Scientist: The target is dpoa decarboxylase from Enterobacteriaceae, possibly one domain of it: MLKEDMFINNIHSRNQDRIHVKRVFDDISNKANRGCGLYYEIYQARLMRGIIEHTAKLKNSDANKLISYAASQGYEITEDRYNAAIKAEDECLAEITRAQ

The starting nanobody, numbered sequentially like the target, is: EVQLVESGGGLVQPGGSLRLSCAASGRTDSIKTMAWFRQAPGQEREFVAGIYIVLGKTLYADSVRGRFTNSRDNSKNTLYLQMNSLRAEDTAVYYCAAANNFGFFRRKSTEAYDYWGQGTLVTVSS

This is the structural model for those sequences.
């Protein structure tokens, strides 16, 4: 398998290394994975929240690269997808609280 | 820092049209969302229209859908609101707002926005 993230980024930009996008995503994913236990809903919500929070720190060109990479990993960043993930987390946490 | 300056407000008859502009200056390359809010006398600010700059989506409040068009000039960091078929209930001060984050969960809420303009008055009256 050839390197997908190299061909997505245009080859003319030698000063922009989009390989860092995978590292950024993996760092956010590792942070989201800490403390989520066995609950995918919590992990997913924290991952998507982390991605969105990180893009606030980025110029829009770099934010677009991270969003595109996240979509390639199954985490399309849209309002509906994000809000559904947050709602699923909230419901999951409520169930955990009720179960004692 | 980001500065937002609205213009284009005025007096117009019902059924008329008006175009508002919001010029953004300063550190605009990190703005993820821009929006228009309005505030009628005695009311809270309400969401009118928004745009996700990186995602390229435009959004409208139900009360203005089909009558108002949100658009952006990429070269000038300027957001426009074309208002057609104006009604008396559209009378308000219109505010431009911007944020460095997407504000998904709270995009229609004023707390989602970091920067605000001074407002421009639109009066729809016969």

All structures and binding outcomes here are computed rather than measured.

In which direction does Ile53Val + Asn101Gln in the binder push binding?

Colleague: Upward, in the prediction, so this mutant becomes the baseline. Before and after, binder position 53 in CDR2 only grazes target Asn60, and position 101 in CDR3 only grazes target Ala56. Binder Tyr52 newly rests against target Glu79, so the benefit may be indirect, and neither substitution can be credited alone.

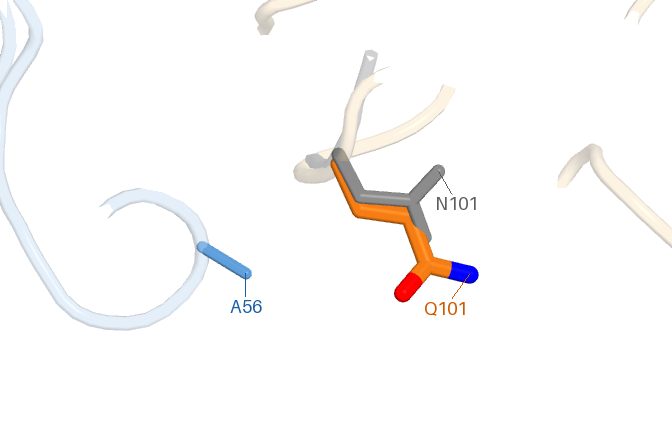
Asn101Gln is shown beside target Ala56, with the old side chain gray, the new one orange and the target blue. The close-ups each come from a single predicted structure, whose polar contacts are dashed; some don't hold up in repeat predictions, and the text doesn't count them.

Scientist: Is Arg107His favourable or unfavourable for binding?

Colleague: Neither; it is predicted to be neutral, and the baseline keeps arginine. In CDR3, Arg107 lies against target Glu79 and forms a salt bridge with it. Histidine offers a hydrogen bond to the same carboxylate, which may be an adequate exchange.

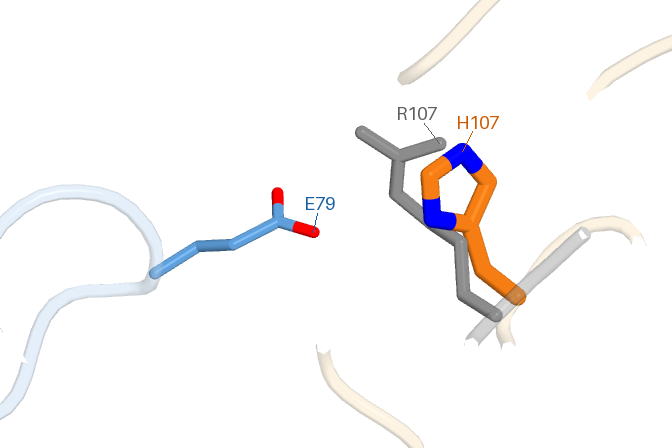
Arg107His is shown with target Glu79.

Scientist: With Ser30Tyr, would the binder hold the target more firmly?

Colleague: Yes, far more firmly in the model, and Tyr30 joins the baseline. The small CDR1 serine only brushes target Leu58, Lys59 and Asn60, whereas tyrosine settles against target Lys57, Leu58 and Lys59, where a helix runs into a loop. Its broad ring probably suits the leucine and the hydrocarbon stems of the lysines.

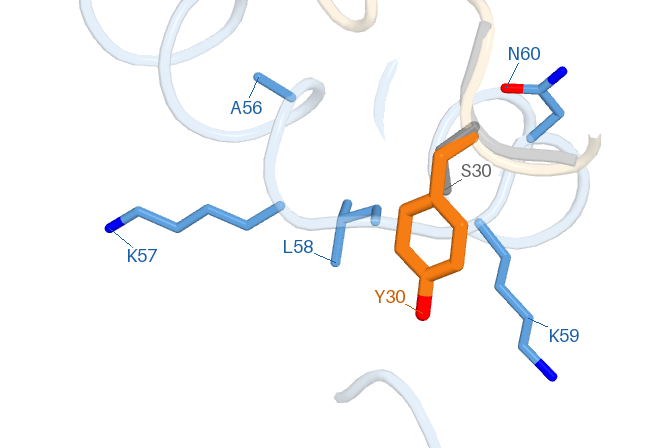
Ser30Tyr is shown along the target stretch from Ala56 to Asn60.

Scientist: What is the binding consequence of Phe102Ile + Phe105Gly?

Colleague: Enhanced binding is predicted, and both CDR3 substitutions carry forward. Binder Phe102 touches target Ile52 and Ile67, while isoleucine keeps only Ile52. Binder Phe105 lies against target Asn83 and Ile86, while glycine instead makes a backbone hydrogen bond to target Glu79. Glycine's flexibility may let the loop reach that bond, though the two effects are not separated.

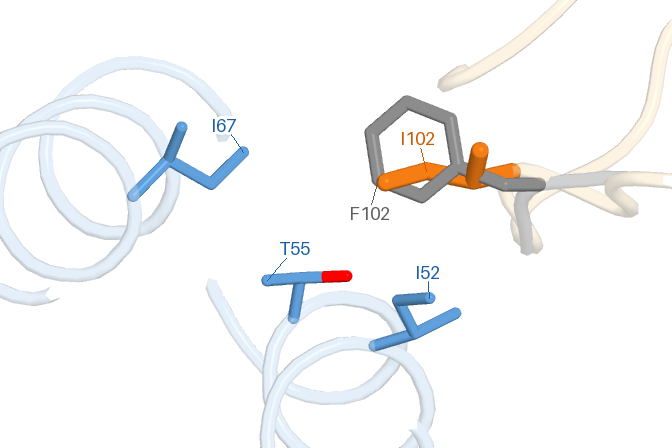
Phe102Ile is shown among target Ile52, Thr55 and Ile67.

Scientist: Does Val53Ile + Arg107Ile tighten or loosen the modelled complex?

Colleague: Neither; it is about unchanged, and the baseline stays. Binder position 53 still skims target Asn60. Ile107 gives up the salt bridge to target Glu79 and finds no steady partner, while binder Gln101 gains contact with target Ala56. Either that compensates, or the salt bridge contributes little.

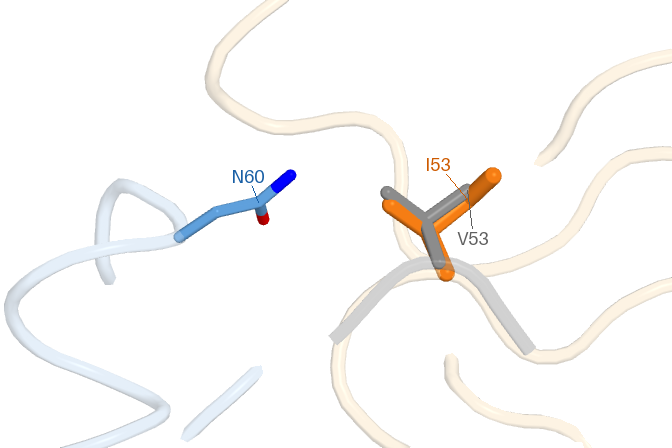
Val53Ile is shown next to target Asn60.

Scientist: Which way does Asn100Trp + Ile102Thr move binding?

Colleague: Sharply downward, by prediction, so neither is kept. In CDR3, tryptophan at 100 hardly reaches target Ala56, just like asparagine. Threonine at 102 only brushes target Ile52 and Thr55, and binder Lys32 stops resting on target Asn60. Putting a smaller, polar residue against the target's hydrophobic Ile52 is a plausible cost, though the bulky tryptophan may contribute.

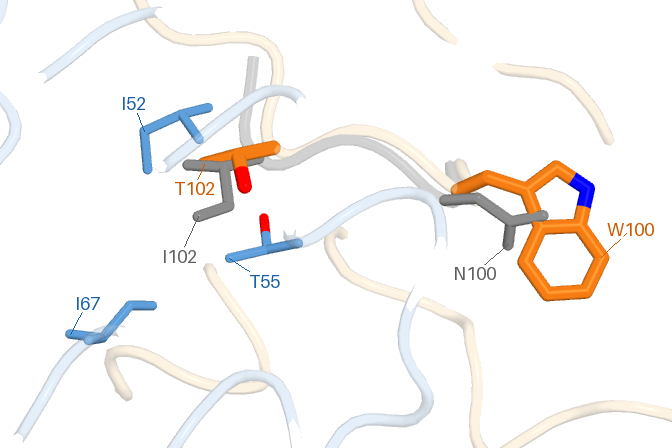
Ile102Thr + Asn100Trp is shown with target Ile52, Thr55 and Ile67.

Scientist: Would you call Ile102Gln + Phe104His favourable or unfavourable?

Colleague: Strongly unfavourable in the prediction, and the baseline stands. Binder Ile102 normally meets target Ile52, and Phe104, also in CDR3, nestles among target Ile52, Ile77, Thr78, Glu79 and Tyr82. The mutant cannot be placed reliably, so its contacts are unknown. Both replacements are more polar, which probably suits this largely hydrophobic patch poorly.

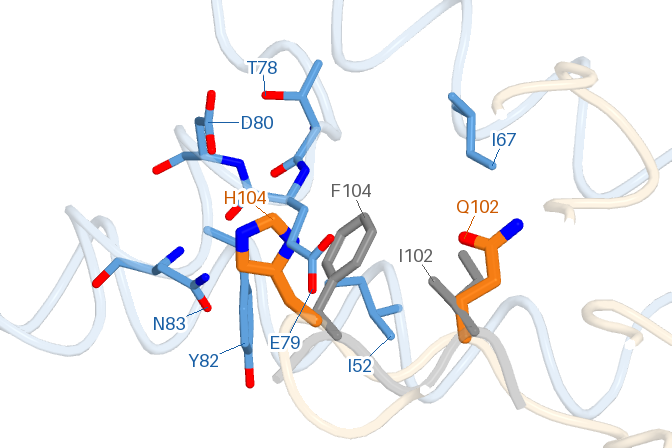
Phe104His + Ile102Gln is laid onto the earlier design's pose, near target residues including Ile52, Ile67, Glu79 and Tyr82.

Scientist: Would Ile31Asn + Phe104Leu give a firmer hold?

Colleague: No, a much weaker one is expected, and the mutant is dropped. Binder position 31 in CDR1 keeps its backbone hydrogen bond to target Asn60. Leu104 retains target Ile52, Glu79 and Tyr82 but loses Ile77 and Thr78, suggesting that it cannot span the patch as the ring does. Elsewhere, binder Ile102 gains contact with target Thr55, while binder Lys32 no longer lies against target Asn60.

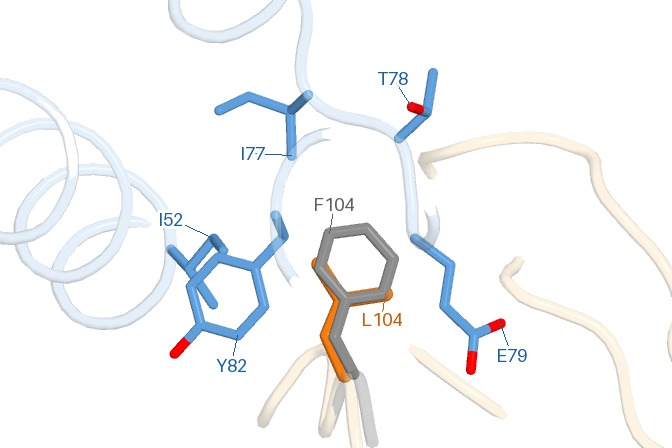
Phe104Leu is shown among target Ile52, Ile77, Thr78, Glu79 and Tyr82.

Scientist: How would you summarise Asp29Val + Tyr30Ser?

Colleague: Greatly reduced predicted binding, so the baseline is unchanged. In CDR1, Asp29 leans on target Lys59, forms a salt bridge with it, and shares a backbone hydrogen bond with target Asn60. The mutant has no trustworthy bound arrangement, but it lacks both that negative charge and the ring covering target Lys57 to Lys59. Undoing the helpful Ser30Tyr probably explains a good part of the loss.

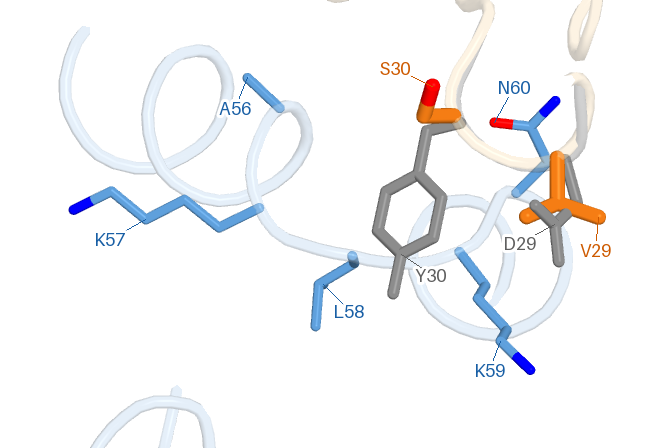
Tyr30Ser + Asp29Val is laid onto the earlier design's pose, beside target Ala56 to Asn60.

Scientist: In the model, does Thr28Met + Val54Pro tighten or loosen the complex?

Colleague: It loosens it greatly, and neither substitution stays. Binder position 28 in CDR1 only grazes target Asn60 either way. Val54 in CDR2 sits against Asn60 and Asn64 on a target helix, whereas proline merely brushes Asn64. Proline's constrained backbone may draw the loop away, although a cost from methionine is not excluded.

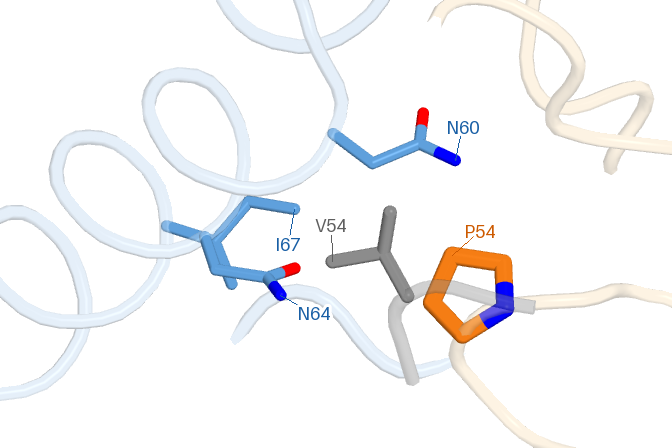
Val54Pro is shown with target Asn60, Asn64 and Ile67.

Scientist: In which direction does Asp29Ser + Phe104Val push binding?

Colleague: Steeply downward in the prediction, so the baseline holds. Ser29 keeps the backbone bond to target Asn60 but loses the packing and charge pairing with target Lys59. Val104 reaches only Ile52 and Tyr82 of the target patch. New contacts from binder Val54 to target Ile67 and from binder Gln101 to target Ala56 apparently cannot make up the difference.

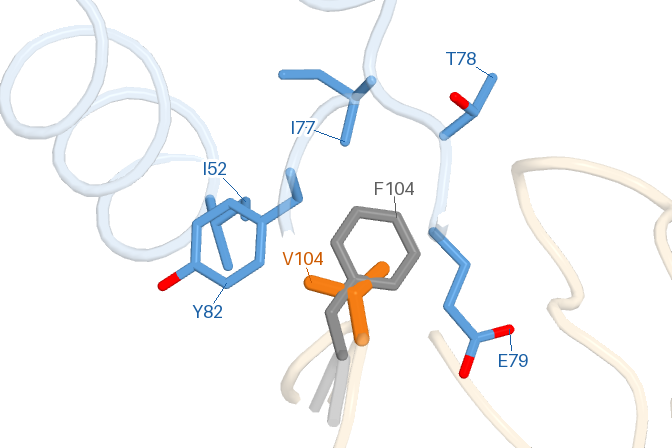
Phe104Val is shown among target Ile52, Ile77, Thr78, Glu79 and Tyr82.

Scientist: Is Thr28Ser + Phe104His favourable or unfavourable?

Colleague: Very unfavourable, as computed, and it is not kept. No dependable pose emerges. In the baseline, Thr28 scarcely meets target Asn60 while Phe104 is extensively packed, so histidine is the likelier cause. Its ring is aromatic, but smaller and more polar than phenylalanine's.

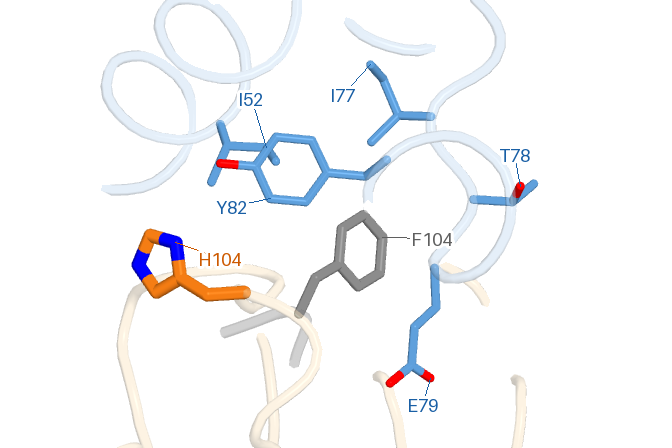
Phe104His is shown with target Ile52, Ile77, Thr78, Glu79 and Tyr82.

Scientist: Would the binder grip more firmly with Asn100Tyr + Phe104Asn?

Colleague: No, far less firmly by prediction, and the baseline remains. This mutant's placement is also too uncertain for reading contacts. Binder Asn100 has only a glancing contact with target Ala56 to lose, whereas a small amide at 104 seems a poor replacement for a ring lying against target Ile52, Ile77 and Tyr82.

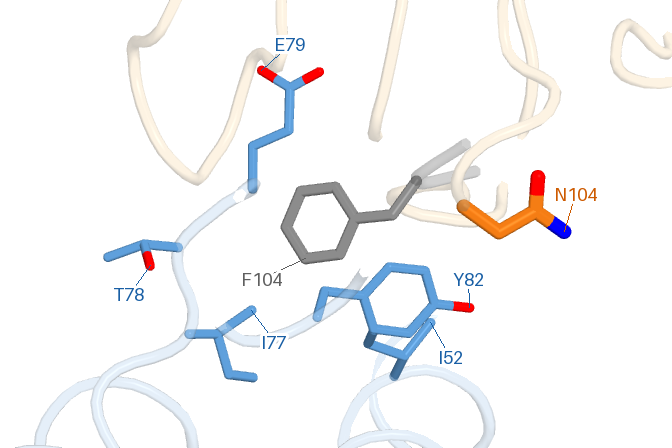
Phe104Asn is shown with target Ile52, Ile77, Thr78, Glu79 and Tyr82.

Scientist: What does Val54Leu + Phe104Leu mean for binding?

Colleague: Reduced binding in the model, so neither carries forward. Leu54 keeps target Asn60 and trades Asn64 for Ile67, while binder Leu55 loses its own contact with that isoleucine. Leu104 holds only target Ile52 and Tyr82. This again suggests that hydrophobicity at 104 is insufficient without the ring's size and shape, though the CDR2 rearrangement may matter too.

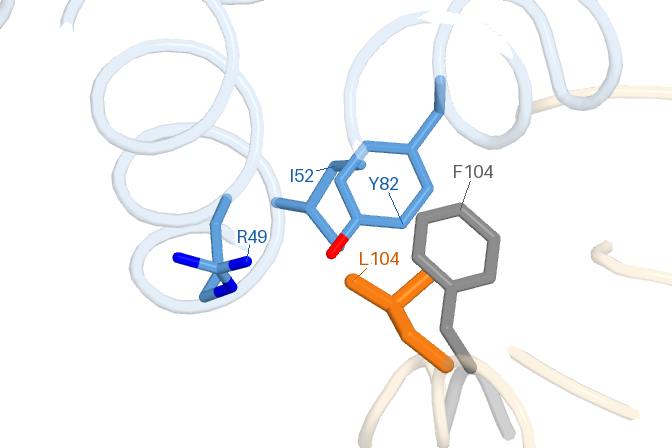
Phe104Leu is shown with the old binder laid onto the new pose, near target Arg49, Ile52 and Tyr82.

Scientist: Does Tyr30Gln + Asn100Phe make the complex tighter or looser?

Colleague: Looser, in the prediction, and the baseline is retained. Gln30 only skims the target from Ala56 to Asn60, without tyrosine's close fit against Lys57, Leu58 and Lys59. Phe100 still hardly reaches target Ala56. A ring seems to be lost where it has a surface to cover and added where it has little.

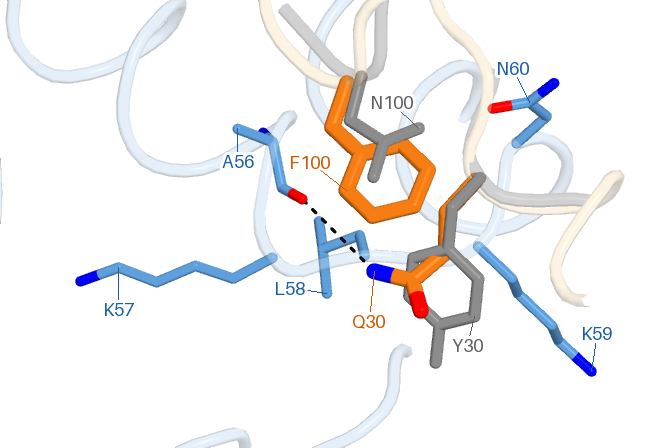
Tyr30Gln + Asn100Phe is shown along target Ala56 to Asn60.

Scientist: Where does Phe104Pro send binding?

Colleague: Far downward, as predicted, so Phe104 stays. Here the loss belongs to a single substitution, although the model offers no reliable pose. Proline removes the ring that spans the target from Ile52 to Tyr82 and also restricts the CDR3 backbone, and either could contribute.

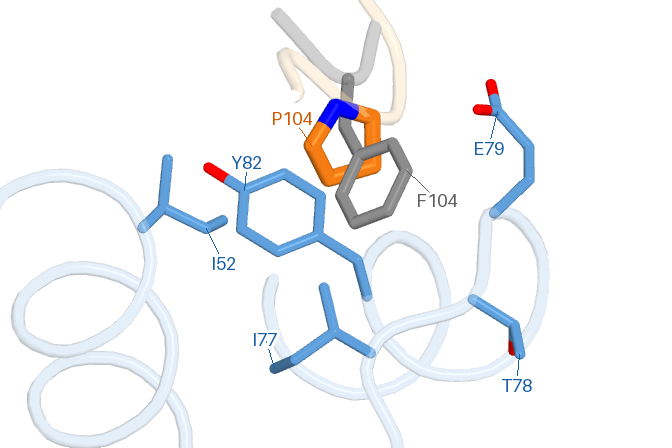
Phe104Pro is shown among target Ile52, Ile77, Thr78, Glu79 and Tyr82.

Scientist: Does Asp29Pro + Ile31Leu count as favourable or unfavourable?

Colleague: Unfavourable for predicted binding, and it is set aside. Both binder positions keep their backbone hydrogen bonds to target Asn60, and Pro29 adds another. However, proline neither rests on target Lys59 nor pairs with its positive charge, which may outweigh the added bond.

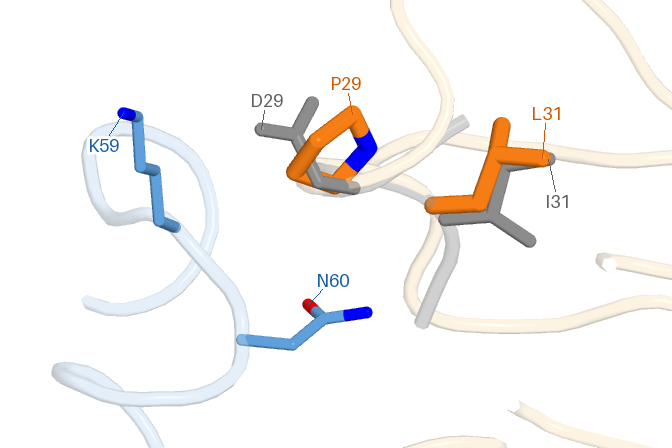
Asp29Pro + Ile31Leu is shown beside target Lys59 and Asn60.

Scientist: With Asp29Gly + Tyr52Asn, would the hold be firmer?

Colleague: No, it is expected to be less firm, and the baseline stays. Gly29 preserves the backbone bond to target Asn60 but has no side chain for target Lys59. In CDR2, binder Tyr52 hydrogen-bonds to target Glu79, while the shorter asparagine makes no lasting contact. Either loss could account for the decline.

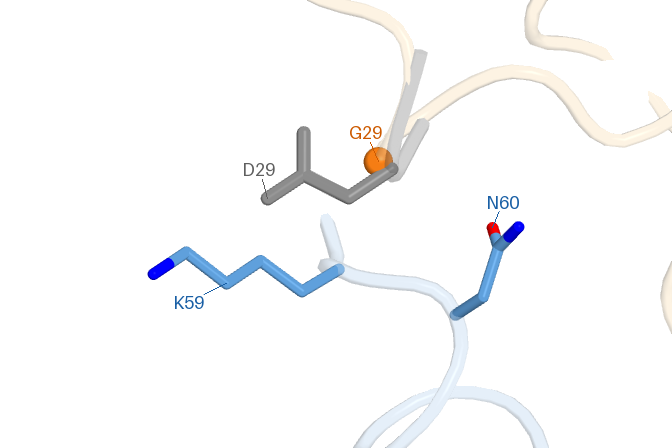
Asp29Gly is shown beside target Lys59 and Asn60.

Scientist: How would you sum up the effect of Thr28Ile + Gly105Phe?

Colleague: Greatly reduced binding is predicted, so neither is adopted. Binder position 28 still only grazes target Asn60. Phe105 rests on target Tyr82, but the backbone hydrogen bond to target Glu79 disappears. That fits the idea that glycine lets CDR3 sit closely, although Thr28Ile may share the responsibility.

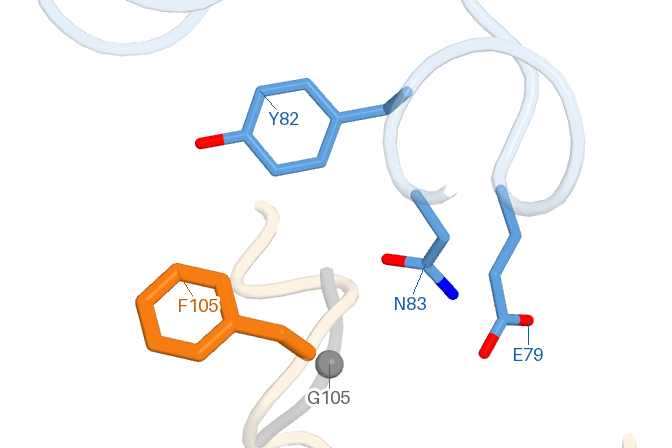
Gly105Phe is shown with target Glu79, Tyr82 and Asn83.

Scientist: Which design comes out best overall?

Colleague: The one carrying Ile53Val + Asn101Gln, Ser30Tyr and Phe102Ile + Phe105Gly, which is predicted to bind far better than the start and has a confidently modelled interface. Its sequence is: EVQLVESGGGLVQPGGSLRLSCAASGRTDYIKTMAWFRQAPGQEREFVAGIYVVLGKTLYADSVRGRFTNSRDNSKNTLYLQMNSLRAEDTAVYYCAAANQIGFGRRKSTEAYDYWGQGTLVTVSS

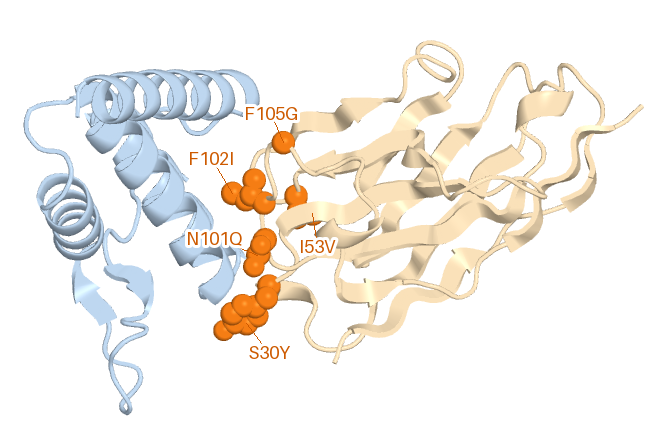
The whole final complex is shown with the target pale blue, the binder pale orange and the side chains that differ from the start as orange spheres.

Scientist: What does this target want from a binder?

Colleague: The predictions favour two aromatic anchors on the binder: tyrosine at 30 over target Lys57 to Lys59, and phenylalanine at 104 among target Ile52, Ile77, Thr78, Glu79 and Tyr82. Single substitutions support both.

Paired substitutions suggest, less certainly, aspartate at 29 for target Lys59, isoleucine at 102 for target Ile52, and valine at 54 against target Asn60 and Asn64. They also point to binder Tyr52 and the backbone of Gly105 as hydrogen-bond partners for target Glu79. Binder Lys32 bonds to target Thr55, Leu58 and Asn60, and binder Leu55 covers target Ile67, though neither is varied. Binder position 31 bonds through its backbone, and 107 appears tolerant despite its salt bridge.

The predictions argue against smaller or more polar residues at binder positions 30 and 104, polar ones at 102, losing the charge at 29, proline at 54 or 104, and a bulky ring at 105. Large aromatics at 100 show no added contact. Every mutant altering Thr28 fares much worse, but always alongside another plausible cause, so its own role remains open.